Mutating a minibinder against a DUF4240 domain-containing protein

The target is a DUF4240 domain-containing protein from Actinomycetes.

Target sequence: MNTNEFWALIGEAARDGGTPDTVADRAATALARRDPSEIVGFERHLRRVLDASYKVDLFGAAYLVNGGCSDEGFDAFRGWLMVQGREAFARAVGEPDSLAELAAVRRAALTGEELGSERMLGVAATAHREATGEGLPEEPATKRPNTDDFWDFDDEDEVRRRFPRLAALFNEAPAE

Starting binder sequence: SLRWSDRYIPDSPAGQIVERFQALGRELVRTGSPEAIAPMAAFLRTLDEKQREAGLTIIRFAVDEELVRRLLEALAQ

Predicted structure:
Amino acid sequence: MNTNEFWALIGEAARDGGTPDTVADRAATALARRDPSEIVGFERHLRRVLDASYKVDLFGAAYLVNGGCSDEGFDAFRGWLMVQGREAFARAVGEPDSLAELAAVRRAALTGEELGSERMLGVAATAHREATGEGLPEEPATKRPNTDDFWDFDDEDEVRRRFPRLAALFNEAPAE
Amino acid sequence: SLRWSDRYIPDSPAGQIVERFQALGRELVRTGSPEAIAPMAAFLRTLDEKQREAGLTIIRFAVDEELVRRLLEALAQ
């Protein structure tokens, strides 16, 4: 499975909307019809996307939007972000403040809903069990950046400097 | 000053305000009806000017202009 096929499968699953978990279920159903080697290929591509997007500033943005974020929470947040599409994902990785452009993020500021999909992270495992009756082959652990790169996500000045648009939605009084 | 992400501190006075704002916000998004507008307008009137403007800014970003207009009309009464 190549990059275009990975994103096309997610994009097709997301076409008719729904919750991120509903999209994940459709993706798993579609993937389960593929050869087991393609299912494993999807998991490998998903792990590459997670490795490439493990960025401190994106983590800080997820922390701001969700009101806190563990490593597992950051994985789930990026699962949700995959559902938003390839372009939105790539833009957010390079410019996390661009998350403020997403309707789901603006809505979360009003509703308090948490943005995440653990089920999106399990699409290949679900599909492989459906197709073969077995779980995925063993996969390498997700790599994380050096913790020395982390800044204090509770530091309001750093948040405002890095994410002025998200901070206006989640962290400060705009009328000042 | 009030932060709208203070939901992780729900027992504080600020956290209680955020929780109520977001509960009313969920109703506003789900229905968009007069029944959801009046309670939000009433709640916004209980806030100080800075808090009210912060809430209105979030609403303007999250819902369509028609709903915002109806909310502002209700708030003016």
């Amino acid at each position: 499975m190549n990059t275009n096929e990975f994103w096309a499968l997610i994009g097709e699953a997301a076409r008719d909307g729904g919750t991120p978990d509903t999209v994940a279920d459709r993706a798993a159903t579609a993937l389960a019809r593929r050869d087991p080697s393609e299912i494993v290929g999807f998991e490998r591509h998903l792990r590459r996307v997670l490795d490439a997007s493990y960025k401190v500033d994106l983590f800080g943005a997820a922390y701001l939007v969700n009101g806190g974020c563990s490593d597992e929470g950051f994985d789930a947040f990026r699962g949700w972000l995959m559902v938003q599409g390839r372009e939105a994902f790539a833009r957010a990785v390079g410019e996390p403040d661009s998350l403020a452009e997403l309707a789901a993020v603006r809505r979360a500021a009003l509703t308090g809903e948490e943005l995440g999909s653990e089920r999106m992270l399990g699409v290949a495992a679900t599909a492989h069990r459906e197709a073969t009756g077995e779980g995925l082959p063993e996969e390498p652990a997700t790599k994380r950046p050096n913790t020395d790169d982390f800044w204090d996500f509770d530091d309001e000045d750093e948040v405002r400097r890095r994410f002025p648009r998200l901070a206006a939605l989640f962290n400060e009084a705009p009328a000042e | 000053s009030l932060r709208w992400s203070d939901r992780y501190i729900p027992d504080s006075p600020a956290g209680q305000i955020v929780e109520r704002f977001q509960a009313l916000g969920r109703e506003l998004v789900r229905t968009g009806s007069p029944e959801a507008i009046a309670p939000m307008a009433a709640f916004l009137r209980t806030l100080d000017e800075k808090q009210r403007e912060a809430g209105l800014t979030i609403i303007r970003f999250a819902v369509d202009e028609e709903l915002v207009r109806r909310l502002l009309e209700a708030l003016a009464q």

All structures and binding effects described here are computed predictions, not measurements.

1. What happens to affinity for the target when K50N+V63F is introduced into the starting binder, our first baseline? Binder K50, in helix 3, grazes target A175 and E176, while loop residue V63 brushes target L110. Prediction: Affinity falls sharply. The mutant has no reliable bound pose, and such light contacts do not explain the loss. The baseline stays.

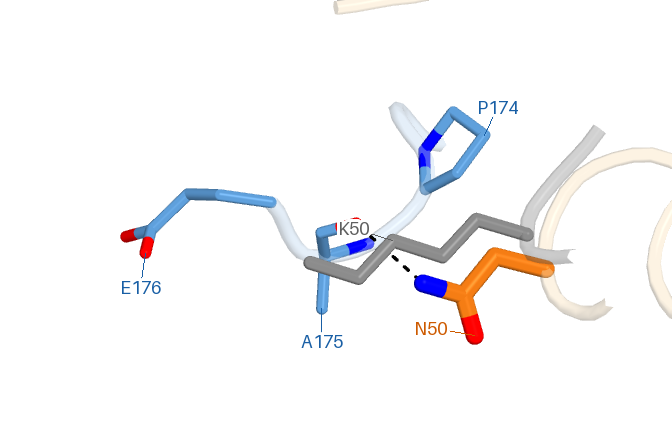
K50N near target P174, A175 and E176, with the old side chain gray, the new one orange and target residues blue. Each close-up shows one of several predicted models, with close polar atoms joined by dashes; the text follows the consensus of the predictions, so the two can differ.

2. Does M40L affect how the binder binds the target? M40, in binder helix 2, only just reaches target L110. Prediction: It seems to, and binding weakens. Leucine makes no lasting target contact and is dropped. Methionine's longer, unbranched chain may fit this space better.

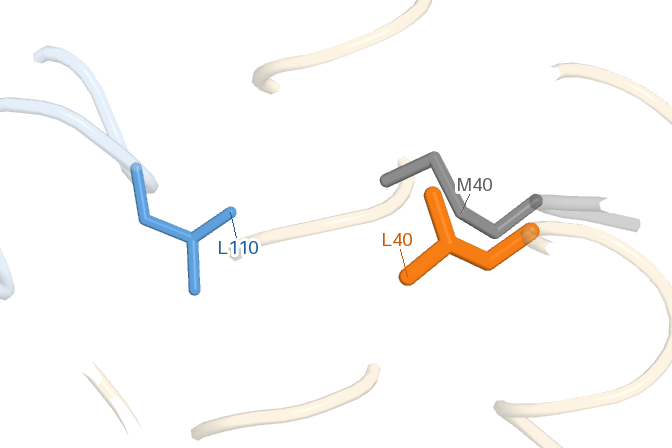
M40L beside target L110.

3. What is the verdict on R26H+E53K? Binder R26, in helix 1, rests against target T111 and hydrogen-bonds to its backbone; E53, in helix 3, has no regular target partner. Prediction: Detrimental, so neither is kept. H26 merely skims T111, K53 stays unengaged, and the binder shifts, trading several contacts for others. Histidine may be too short to keep arginine's hydrogen bond, though the charge reversal could also matter.

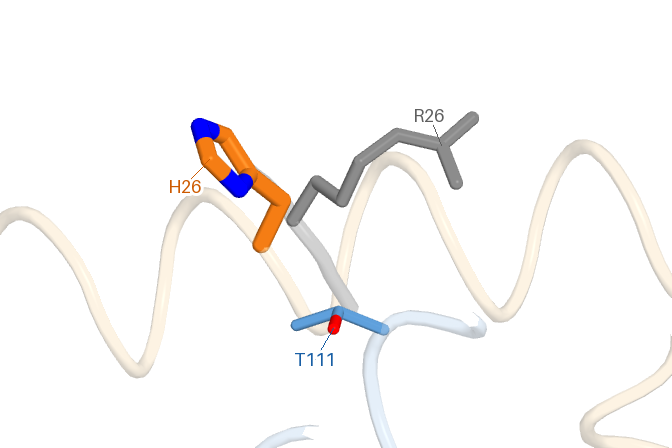
R26H beside target T111.

4. How does affinity respond to M40E+K50A? Binder M40 lightly touches target L110, as K50 does target A175 and E176. Prediction: Affinity falls steeply. No convincing complex emerges, and the baseline stands. A charge in methionine's presumably nonpolar surroundings could be costly, as could removing a lysine near a target glutamate.

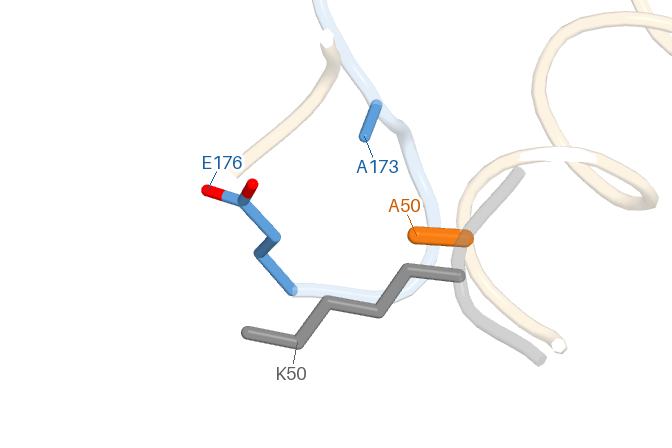
K50A laid onto the baseline pose, with target A173 and E176.

5. Does V29Q change binding? V29, in binder helix 1, sits against target R107 and T111. Prediction: It seems to, with weaker binding. Glutamine keeps both partners and adds target L110, while binder W4 gains a backbone hydrogen bond with target F170. The added contacts do not account for the result; perhaps partly burying a polar amide costs more than they return. Valine stays.

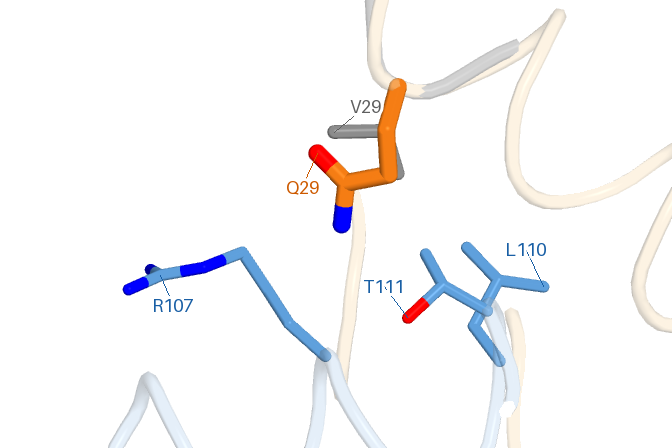
V29Q with target R107, L110 and T111.

6. Verdict on R7A+V63E? Both sit in binder loops, where R7 hydrogen-bonds to the backbone of target V65 and V63 grazes target L110. Prediction: Strongly detrimental. The mutant cannot be placed with confidence and is set aside. Alanine cannot make arginine's side-chain hydrogen bonds, and glutamate brings charge near a leucine, so either could be responsible.

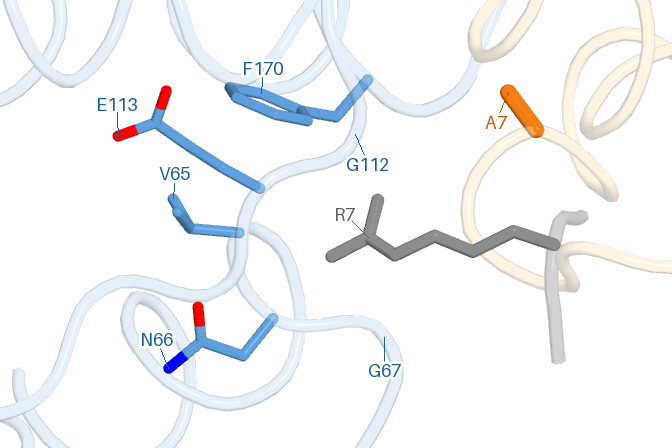
R7A laid onto the baseline pose, with target V65, N66, G67, G112, E113 and F170.

7. What happens to affinity with M40I+V63I? Binder M40 and V63 each make glancing contact with target L110. Prediction: Affinity falls. The bound arrangement is uncertain, and the baseline is unchanged. Both replacements are hydrophobic, which suggests that shape matters too at one or both positions.

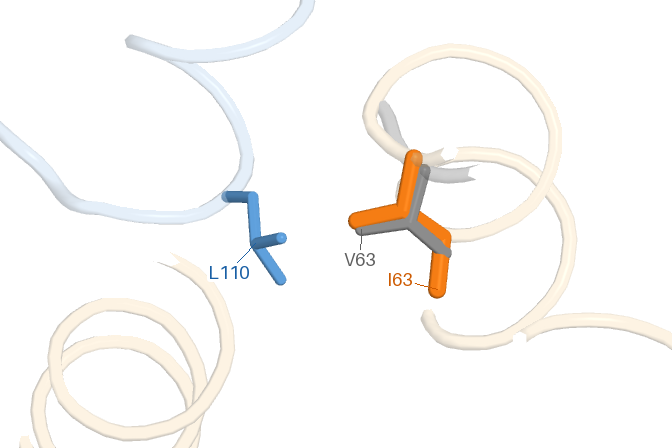
V63I beside target L110.

8. Does R26S+V29F affect binding? In binder helix 1, R26 hydrogen-bonds to the backbone of target T111, and V29 leans on target R107 and T111. Prediction: It appears to, and binding weakens. With no dependable pose, the cause is conjecture: serine may fall short of the target backbone, or phenylalanine may crowd a space suited to valine. Neither is retained.

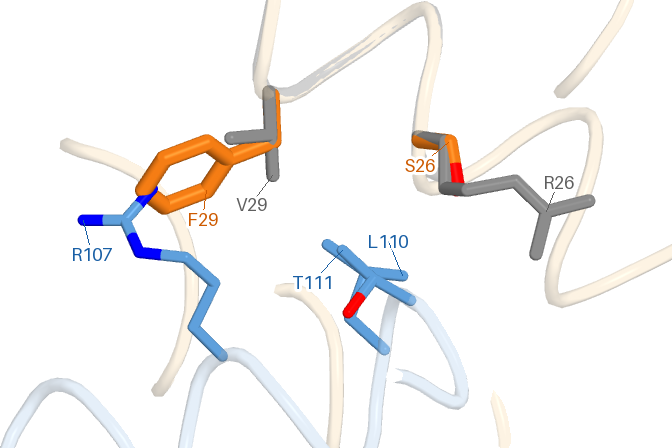
R26S+V29F laid onto the baseline pose, with target R107, L110 and T111.

9. What is the verdict on R3E+I58K? Binder loop residue R3 forms a salt bridge with target E156, and I58, in helix 3, nestles against target A109 and L110. Prediction: Neutral. The pose shifts, E3 has no stable partner, and K58 hydrogen-bonds to the backbone of target L169. That bond may offset the lost interactions. The baseline stays.

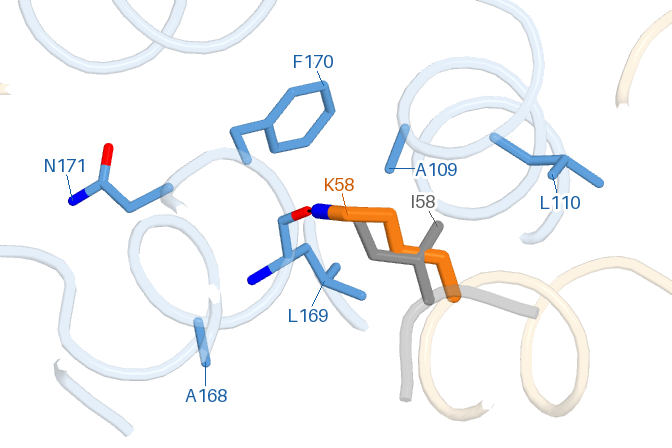
I58K with target A109, L110 and A168 through N171.

10. What does E53W+A54K do to affinity? In binder helix 3, E53 makes no persistent target contact, and A54 lies against target P174. Prediction: Affinity rises. In a shifted pose, K54 hydrogen-bonds to the backbones of target A168 and N171, and binder R7 meets target F170. Lysine plausibly suits the exposed carbonyl oxygens where a target helix ends. W53 remains unengaged, although an indirect contribution is possible. Both mutations enter the baseline.

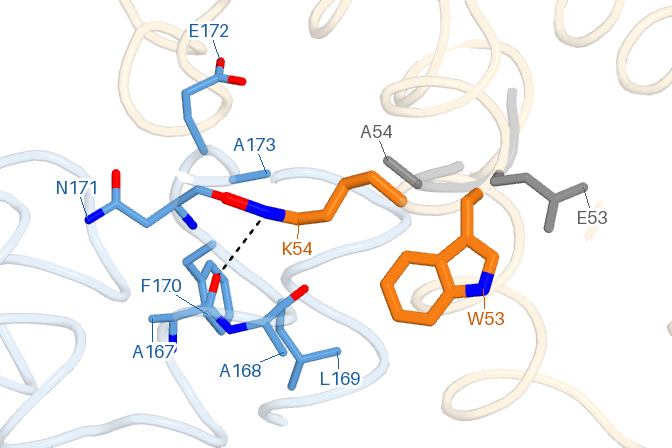
E53W+A54K with target A167 through A173.

11. Does Y8R+I58V alter binding? Binder loop residue Y8 now lies against target N66 and G67, hydrogen-bonding to the N66 backbone, while I58 contacts target A109 and L110. Prediction: It seems to, and binding improves. The binder repositions, with V58 keeping both partners and adding target L169. Binder R8 and S5 make backbone-to-backbone hydrogen bonds with target G67 and C69 respectively, and binder D6 bonds to target S70, though R7 leaves target F170. The smaller valine may seat the helix better, or the rearranged loop may supply the gain. Both mutations are carried forward.

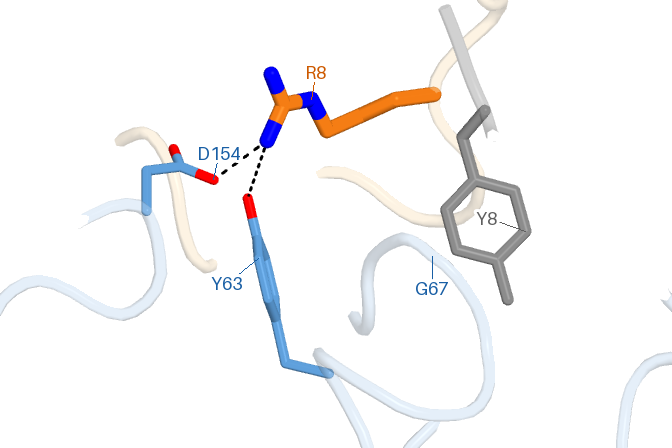
Y8R with target Y63, G67 and D154, the previous binder laid onto the new pose.

12. Verdict on M40L+K54R? Binder M40 brushes target L110. K54 currently hydrogen-bonds to the backbones of target A167, A168 and N171 and rests on A168 and L169. Prediction: Strongly detrimental. L40 loses touch with the target, R54 moves to target E172 and A173, bonding to the E172 backbone, and binder I17, L47 and Q51 gather at target P174. Leaving the helix end may hurt, but M40L is already unfavorable alone, so arginine cannot take all the blame. Neither is kept.

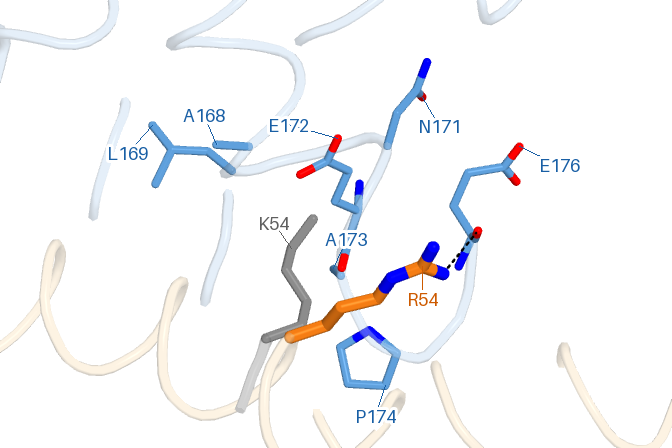
K54R with target A168, L169, N171 through P174, and E176.

13. What happens to affinity when F61A is introduced? F61, in binder helix 3, presses against target R106 and L169. Prediction: Affinity rises. The pose adjusts, and A61 both touches R106 and hydrogen-bonds to it through its own backbone, while binder S5 and D6 lose their bonds to target C69 and S70. Removing the bulky ring probably gives the target arginine access to the binder's backbone. F61A joins the baseline.

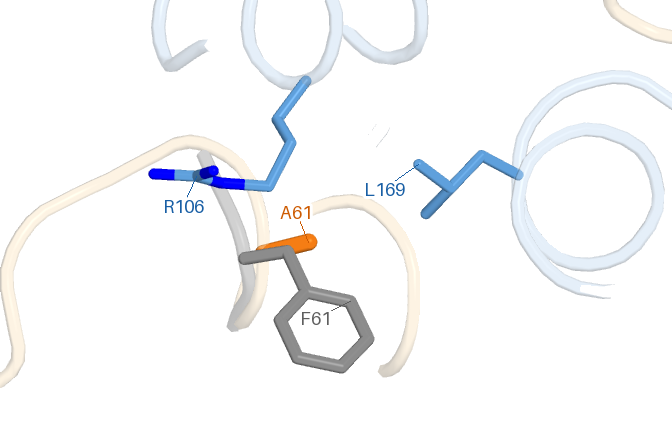
F61A with target R106 and L169.

14. Does V58I+E73A affect binding? Binder V58 contacts target A109, L110 and L169; E73, in helix 4, has no consistent target partner. Prediction: It doesn't appear to. I58 keeps the same neighbors, A73 stays uninvolved, and binder R7 loses its bond to the backbone of target N66. This nonpolar patch seems to accept either branched side chain. The baseline stands.

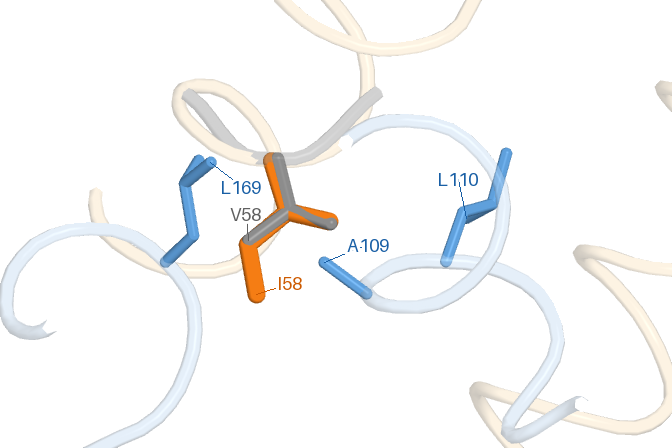
V58I with target A109, L110 and L169.

15. What is the verdict on Q22R? Q22, in binder helix 1, lies across target T111 and G112. Prediction: Neutral. Arginine covers the same residues, and its charge apparently finds nothing new to pair with. Glutamine stays.

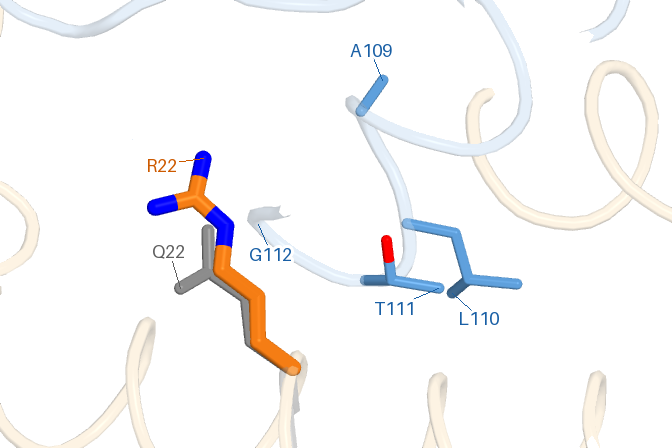
Q22R with target A109 through G112.

16. How does affinity respond to M40Q? Binder M40 still just touches target L110. Prediction: Affinity falls sharply. No trustworthy pose is found, and methionine is retained. Glutamine is similar in length but polar, so this position likely needs hydrophobic character, perhaps to support the binder's own fold.

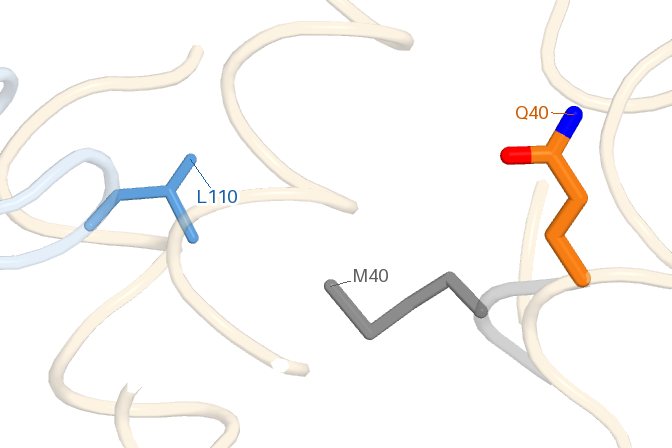
M40Q laid onto the baseline pose, with target L110.

17. Does Q22R+G55A change binding? Binder Q22 rests on target T111 and G112, while G55, in helix 3, has no sustained target contact. Prediction: It doesn't appear to. R22 keeps those neighbors and A55 gains none. Binder R7 lets go of target N66, and K54 loses its bond to target N171, suggesting that these contacts are dispensable or compensated for. The baseline is unchanged.

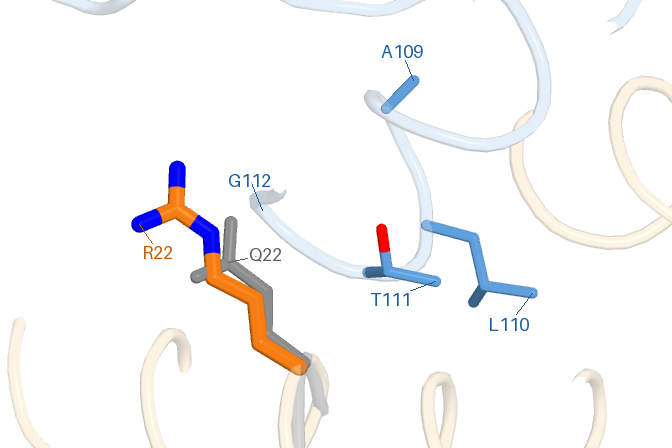
Q22R in the double mutant, with target A109 through G112.

The best design overall carries Y8R+E53W+A54K+I58V+F61A. It is predicted to bind far better than the starting binder, and its interface is modelled with confidence.

Final binder sequence: SLRWSDRRIPDSPAGQIVERFQALGRELVRTGSPEAIAPMAAFLRTLDEKQRWKGLTVIRAAVDEELVRRLLEALAQ

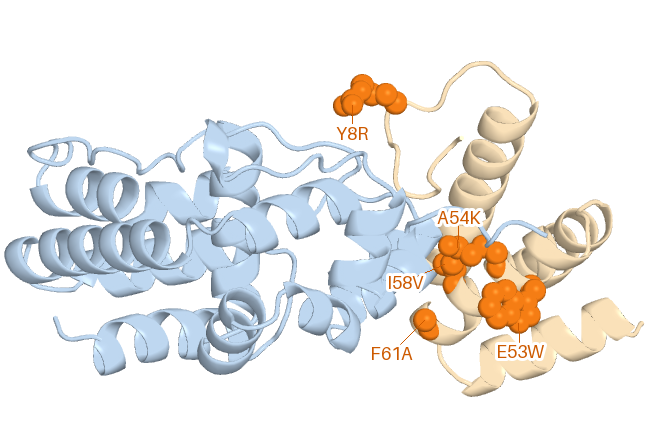
The final complex, with the target pale blue, the binder pale orange and side chains that differ from the start as orange spheres.

The predictions favor a binder that covers target A109, L110, T111 and L169 with mostly compact, nonpolar side chains and surrounds them with hydrogen bonds to the target backbone. Binder F21, V29, A62 and valine or isoleucine at 58 supply the cover, and a small alanine at 61 suits target R106. Long, positively charged side chains supply backbone bonds: binder R26 to target T111, and K54 to target A168 and N171. Binder position 22 accepts glutamine or arginine. In the binder's opening loop, R3 and R7 pair with target D154 and E114, and S5 bonds backbone to backbone with target G67.

The predictions also favor keeping binder M40 despite its slight contact, since every mutant that replaces it fares worse. They argue against glutamine at 29 and a bulky ring at 61. Less certainly, because these changes appear only in pairs, they discourage shortening R7 or R26, placing phenylalanine at 29 or arginine at 54, and replacing K50 or V63.